User: How can a small helical protein grip a site made largely of loops, where leucines, a proline and aromatic rings lie among charged side chains? The target is Mycoplasma ribosome-binding factor A, and the binder is a 69-residue minibinder.

Target: MKAKQEKLSKEIYIVMKRIWLTELDEKLYTFIGINHVKLAPNLSTIVIYVDLELLKDKHSSKEILDKLRKLTPFLKHRLIEKLSLPTYFKLVFEEDHFIKQARKVETLINQEFN

Starting binder: SQRERVIQRFGDYILFLIRRLGVDLNLADILKIVRDGMDDDDFEAGDFSEEDLEEIAEEIAELVEEALQ

Backbone model:
């Protein structure tokens, strides 16, 4: 069960990276990292964790996430087609907080040694 | 019909859970999935009584069982 969920998550990740590189017109999306994919515990929601740090000088996280939410129907349709998924799934984008925490720790370490 | 759309949508999802994710589901599990999905989705859920949902779950279970043979 868990191994099959992890396999599906990896398959979704690979397909999303492909869509990202080949099917999106706006250059903005090339600066958004897709870090990992999880199935929520209810098994009906696909959560895609994104890295927005390259865009934060010019865009808020909310602005970028709102753009991704508007793109969601397209992305969901492509995932369903490529992976033969049922249509009941929800697709959700969330900012990856682990990267923020790792960068904060790195900054604190650098401050101590300087 | 709306009933047929509900049966197809949840049937596809339940079959996926069993085949691709290896989840074991009984009739009570199917009913819970349908009931919870009606609360979270724009299926116009107010049109289905609890008896309707039980019948829908039974039909889904039969279709899933046939598909797994």
């Amino acid at each position: 069960m868990k191994a099959k969920q992890e396999k599906l998550s990896k398959e979704i990740y690979i397909v999303m990276k492909r869509i990202w590189l080949t099917e999106l017109d706006e250059k903005l999306y090339t600066f958004i990292g897709i870090n990992h994919v999880k199935l929520a515990p209810n098994l009906s929601t696909i959560v895609i964790y994104v890295d927005l740090e390259l865009l934060k000088d010019k865009h808020s996280s909310k602005e970028i996430l709102d753009k991704l939410r508007k793109l969601t129907p397209f992305l969901k349709h492509r995932l369903i087609e490529k992976l033969s998924l049922p249509t009941y799934f929800k697709l959700v984008f969330e900012e990856d907080h682990f990267i923020k925490q790792a960068r904060k720790v790195e900054t604190l370490i650098n401050q101590e040694f300087n | 019909s709306q009933r047929e759309r509900v049966i197809q949508r949840f049937g596809d999802y339940i079959l996926f859970l069993i085949r691709r994710l290896g989840v074991d589901l009984n009739l009570a599990d199917i009913l819970k999935i349908v009931r919870d999905g009606m609360d979270d989705d724009d299926f116009e859920a107010g049109d289905f009584s609890e008896e309707d949902l039980e019948e829908i779950a039974e039909e889904i279970a039969e279709l899933v069982e046939e598909a797994l043979q």

Advisor: It has to cover the nonpolar surface closely while leaving polar groups with partners or access to water. All structures and binding outcomes here are computational estimates, and none has been measured. Each step makes one mutation in the running best, initially the starting binder.

User: What does F16Y do?

Advisor: It is predicted to impair binding greatly. Phe16, in the binder's first helix, lies against target Leu8, Leu85, Pro86 and Phe89, while the tyrosine variant has no reliable placement. Burying a hydroxyl among those nonpolar groups is probably costly.

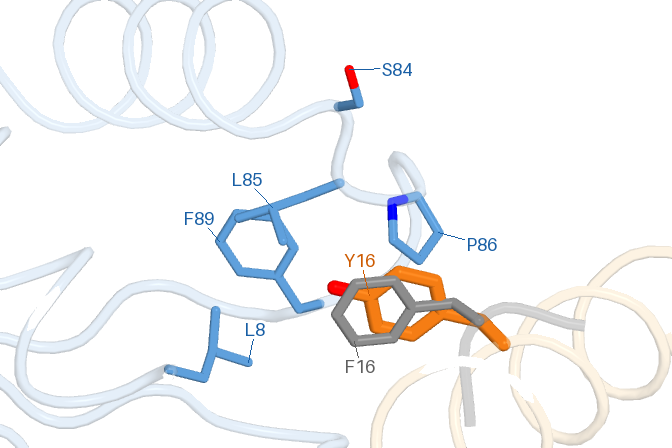
F16Y is shown with the old side chain gray, the new one orange, and target residues including Leu8, Leu85 and Pro86 blue. These views use one predicted model apiece and draw its polar contacts as dashes; only those that persist from model to model count as bonds in the text.

User: And D12Y, in the same helix?

Advisor: This variant is predicted to bind more weakly. Binder Asp12 only grazes target Pro86. A bulky ring may fit poorly there, but the modelled arrangement is too uncertain to say.

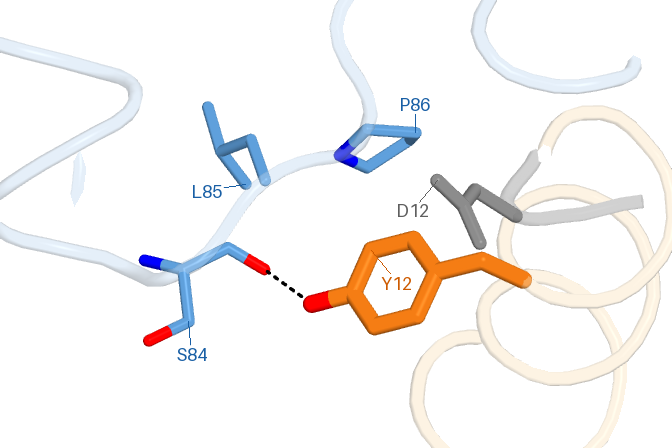
D12Y is shown beside target Ser84, Leu85 and Pro86.

User: What about Y13W?

Advisor: Y13W is predicted to improve binding, and it joins the running best. Like tyrosine, tryptophan hydrogen-bonds to the backbone of target Leu43 and rests against Ser44, Pro86, Tyr88 and Phe89. Its larger ring system may cover these loops more fully. The gain comes despite binder Phe16 losing its packing with target Phe89, and binder Leu17 with target Leu43.

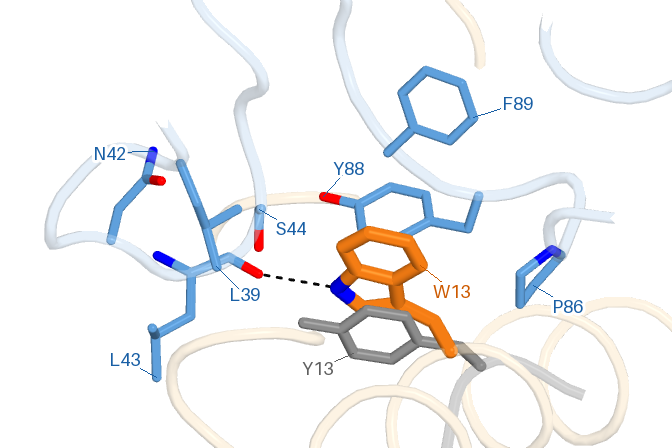
Y13W is shown among target Leu43, Ser44, Pro86, Tyr88 and Phe89.

User: How does L17V fare?

Advisor: Much weaker binding is predicted. Binder Leu17, in the first helix, only brushes target Leu39 and Leu43, whereas valine sits against Leu43, so the contacts do not explain the loss. Valine's lower preference for helices might contribute.

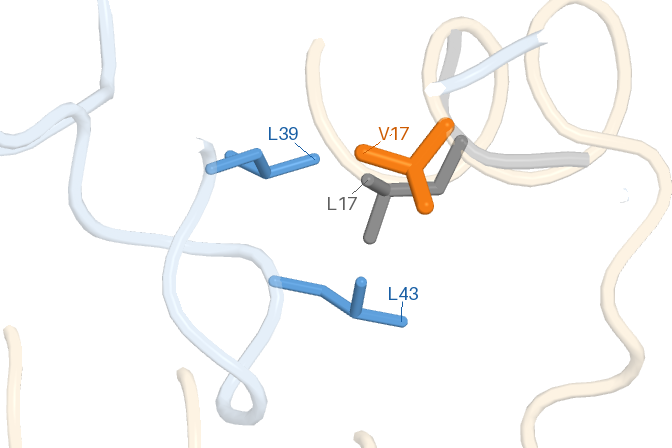
L17V is shown with target Leu39 and Leu43.

User: What happens with L21S?

Advisor: It is predicted to impair binding severely. Leu21, further along that binder helix, meets Gln5 and Leu8 in a target helix. Serine yields no dependable model of the complex, and is probably too small and polar to replace that packing.

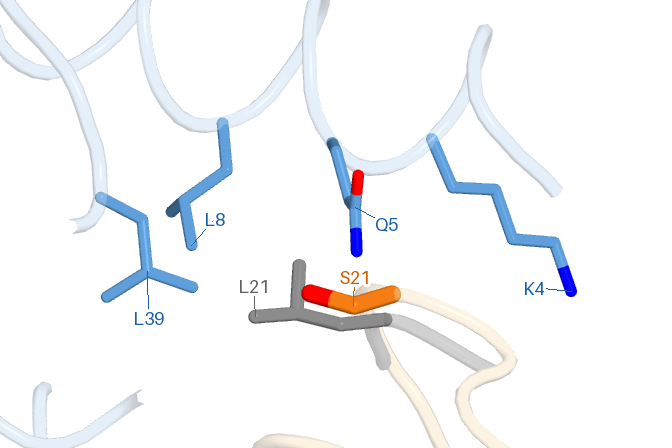
L21S is shown near target Lys4, Gln5 and Leu8.

User: And G37M, in the binder's second helix?

Advisor: The variant is predicted to bind far more weakly. Binder Gly37 makes marginal contact with target Tyr88, and the docking becomes uncertain with methionine. There may be no room for a long side chain.

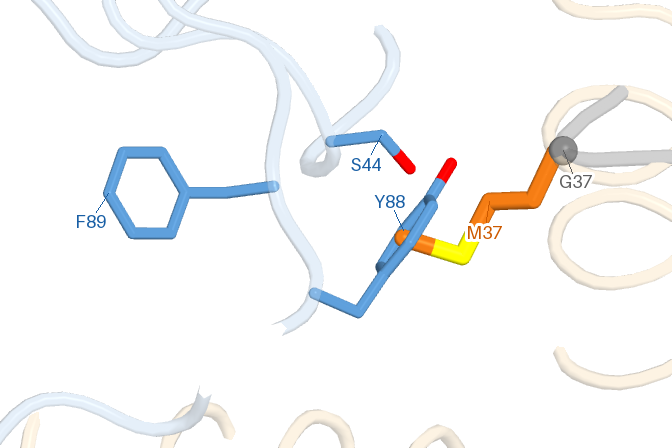
G37M is overlaid on the earlier design's pose, near target Ser44, Tyr88 and Phe89.

User: What does W13P do?

Advisor: It is predicted to impair binding sharply. Binder Trp13 spans the target loops around Leu43 and Tyr88, and no credible arrangement emerges with proline. Losing both the broad ring and its hydrogen bond is a likely cause, perhaps along with helix distortion.

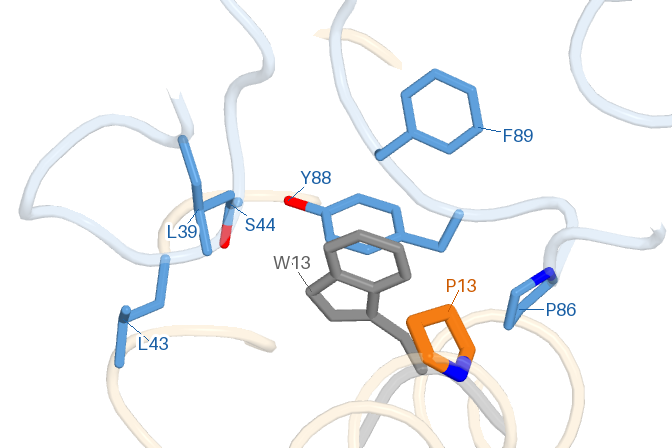
W13P is overlaid on the earlier design's pose, among target Leu43, Pro86, Tyr88 and Phe89.

User: How about F16W?

Advisor: This design is predicted to bind much more weakly. Tryptophan keeps phenylalanine's contacts with target Leu8, Leu85 and Pro86, but binder Arg9 loses a hydrogen bond to target Thr87. The larger ring may shift the helix, so keeping the same neighbours need not mean keeping the fit.

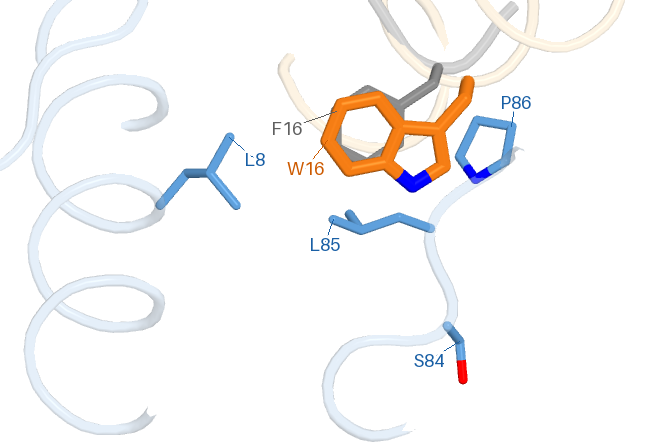
F16W is shown against target Leu8, Leu85 and Pro86.

User: And W13I?

Advisor: A large loss of binding is predicted. Where binder Trp13 covers the target loops and bonds to their backbone, the isoleucine variant cannot be placed with confidence. Hydrophobicity alone seems insufficient without a flat ring or a hydrogen-bond donor.

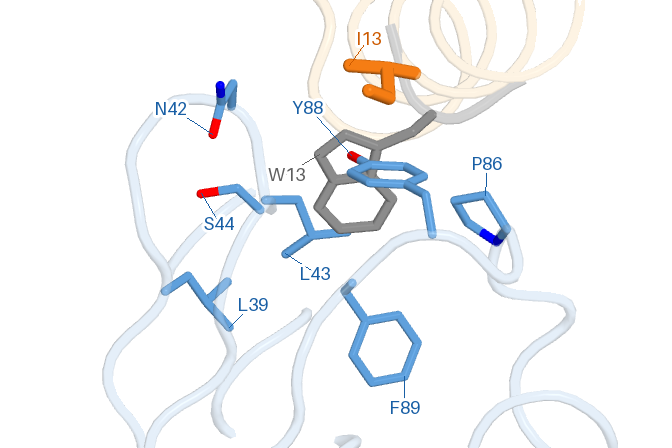
W13I is shown among target Leu43, Ser44, Pro86 and Tyr88.

User: What comes of L17F?

Advisor: It is predicted to impair binding greatly. Leucine's light contacts with target Leu39 and Leu43 give way to an uncertain complex. Since both smaller valine and larger phenylalanine fare badly, leucine's particular shape may matter.

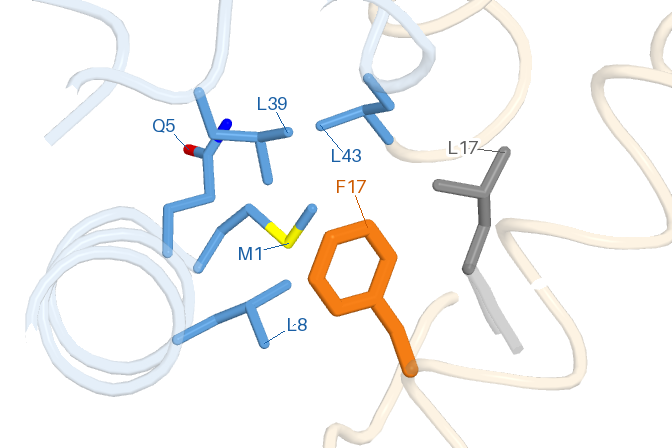
L17F is shown near target Leu8, Leu39 and Leu43.

User: What about L21R?

Advisor: The arginine variant is predicted to bind far more weakly. It has no trustworthy placement to compare with leucine's packing against target Gln5 and Leu8. As with serine, a polar group probably suits this spot poorly, and nearby target Lys4 could repel the added charge.

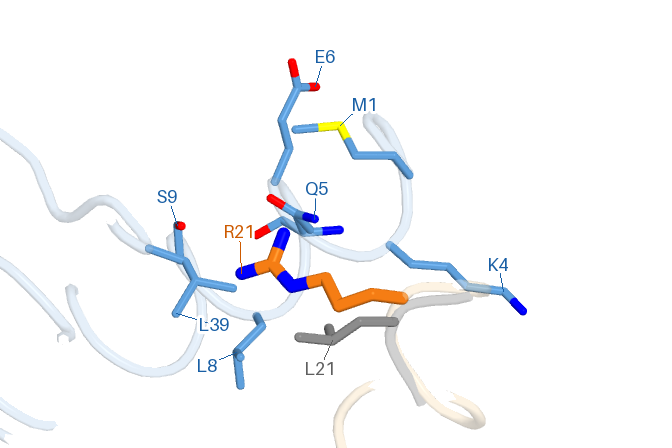
L21R is overlaid on the earlier design's pose, beside target Lys4, Gln5 and Leu8.

User: How does D12P fare?

Advisor: This variant is predicted to bind more tightly and becomes the running best. Proline settles against target Pro86, which aspartate hardly reaches. Binder Trp13 gains packing with target Leu39 and Ile46, and binder Leu17 with target Leu39. Meanwhile, binder Arg9 loses a hydrogen bond to the backbone of target Thr87, and binder Phe43 loses its packing with target Tyr88. Proline often disrupts helices, but here its compact ring may help seat this one.

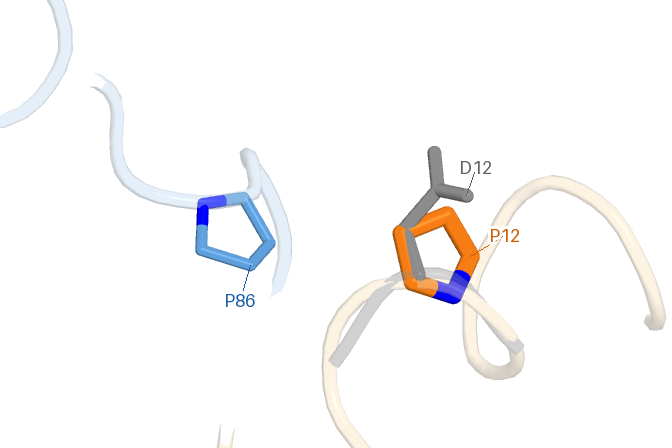
D12P is shown beside target Pro86.

User: What does F10Y do?

Advisor: It is predicted to improve binding and is carried forward. Either ring at this first-helix position lies against target Tyr88, but with tyrosine present, binder Asp40 gains a hydrogen bond to that same residue. The benefit may therefore be indirect.

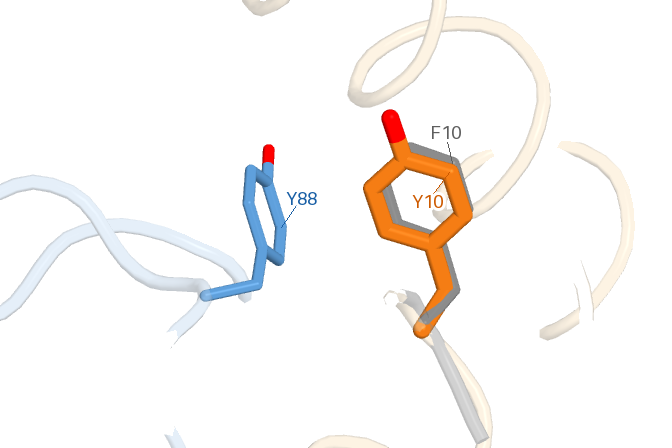
F10Y is shown beside target Tyr88.

User: And F16L?

Advisor: Binding is predicted to be much weaker. Binder Phe16 bridges target Leu8, Leu85 and Pro86, while leucine leaves the arrangement unresolved. Together with tyrosine and tryptophan, this suggests a pocket matched to phenylalanine's size and nonpolar ring.

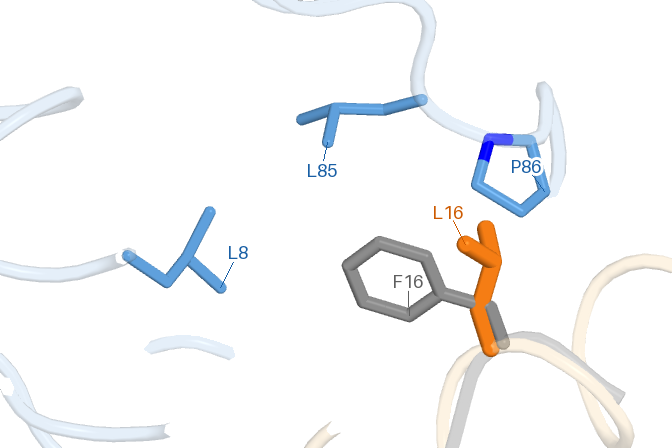
F16L is overlaid on the earlier design's pose, against target Leu8, Leu85 and Pro86.

User: What happens with D36P?

Advisor: It is predicted to impair binding severely. Binder Asp36 scarcely meets target Tyr88, and the variant has no reliable placement, so contacts explain little. Proline may disturb the second helix.

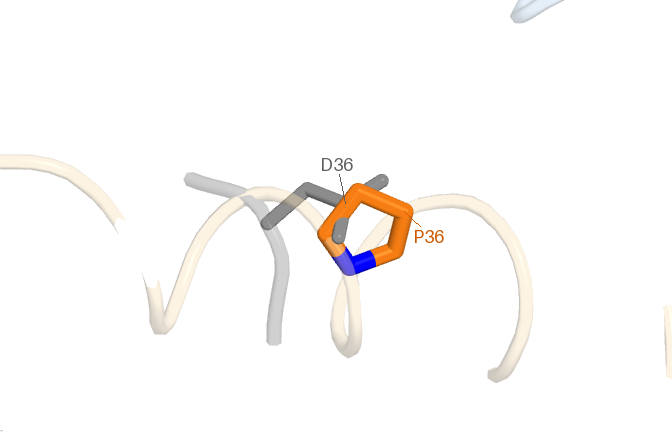
D36P is shown with no target residue near enough to draw.

User: What about W13P in the present running best?

Advisor: Again, the variant is predicted to bind far more weakly. Binder Trp13 now reaches target Leu39 and Ile46 as well as the loops, and proline gives no convincing complex. It presumably cannot replace that coverage or the hydrogen bond.

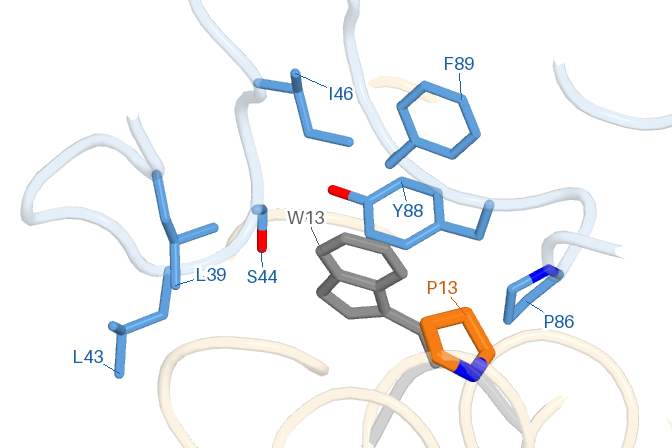
W13P is overlaid on the earlier design's pose, among target Leu39, Leu43, Ile46 and Tyr88.

User: Which design ranks highest overall?

Advisor: The one carrying F10Y+D12P+Y13W, which is predicted to bind far more tightly than the start and has a confidently modelled interface.

Its sequence is: SQRERVIQRYGPWILFLIRRLGVDLNLADILKIVRDGMDDDDFEAGDFSEEDLEEIAEEIAELVEEALQ

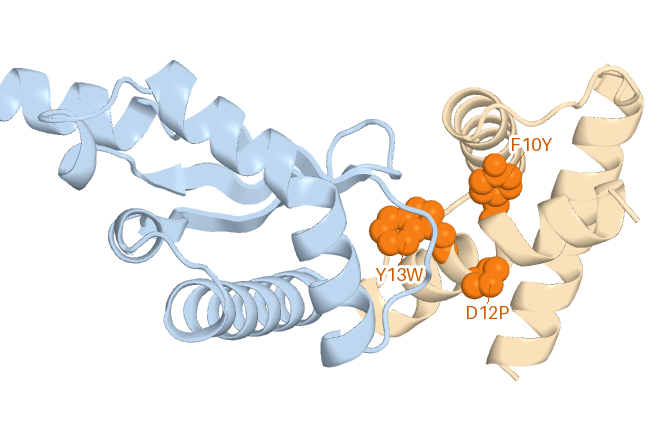
The whole final complex is shown with the target pale blue, the binder pale orange, and the side chains of F10Y+D12P+Y13W as orange spheres.

User: What does this target want from a binder?

Advisor: The predictions favor a closely fitted, mostly nonpolar face on the binder's first helix. Tryptophan at 13 covers the target loops and hydrogen-bonds to the Leu43 backbone. Phenylalanine at 16 fits target Leu8, Leu85 and Pro86, while leucines at 17 and 21 meet target Leu39 and Leu8, respectively. Proline at 12 suits target Pro86, and tyrosine at 10 suits target Tyr88.

Polar contacts border this face, though no step tests them directly. Binder Arg20 forms a salt bridge with target Glu11, binder Asp40 forms one with target Lys90, and binder Arg9 hydrogen-bonds to target Thr87.

On the binder, the predictions disfavor proline or isoleucine at 13, resizing 16 or 17, polar residues at 21, tyrosine at 12, proline at 36 and methionine at 37.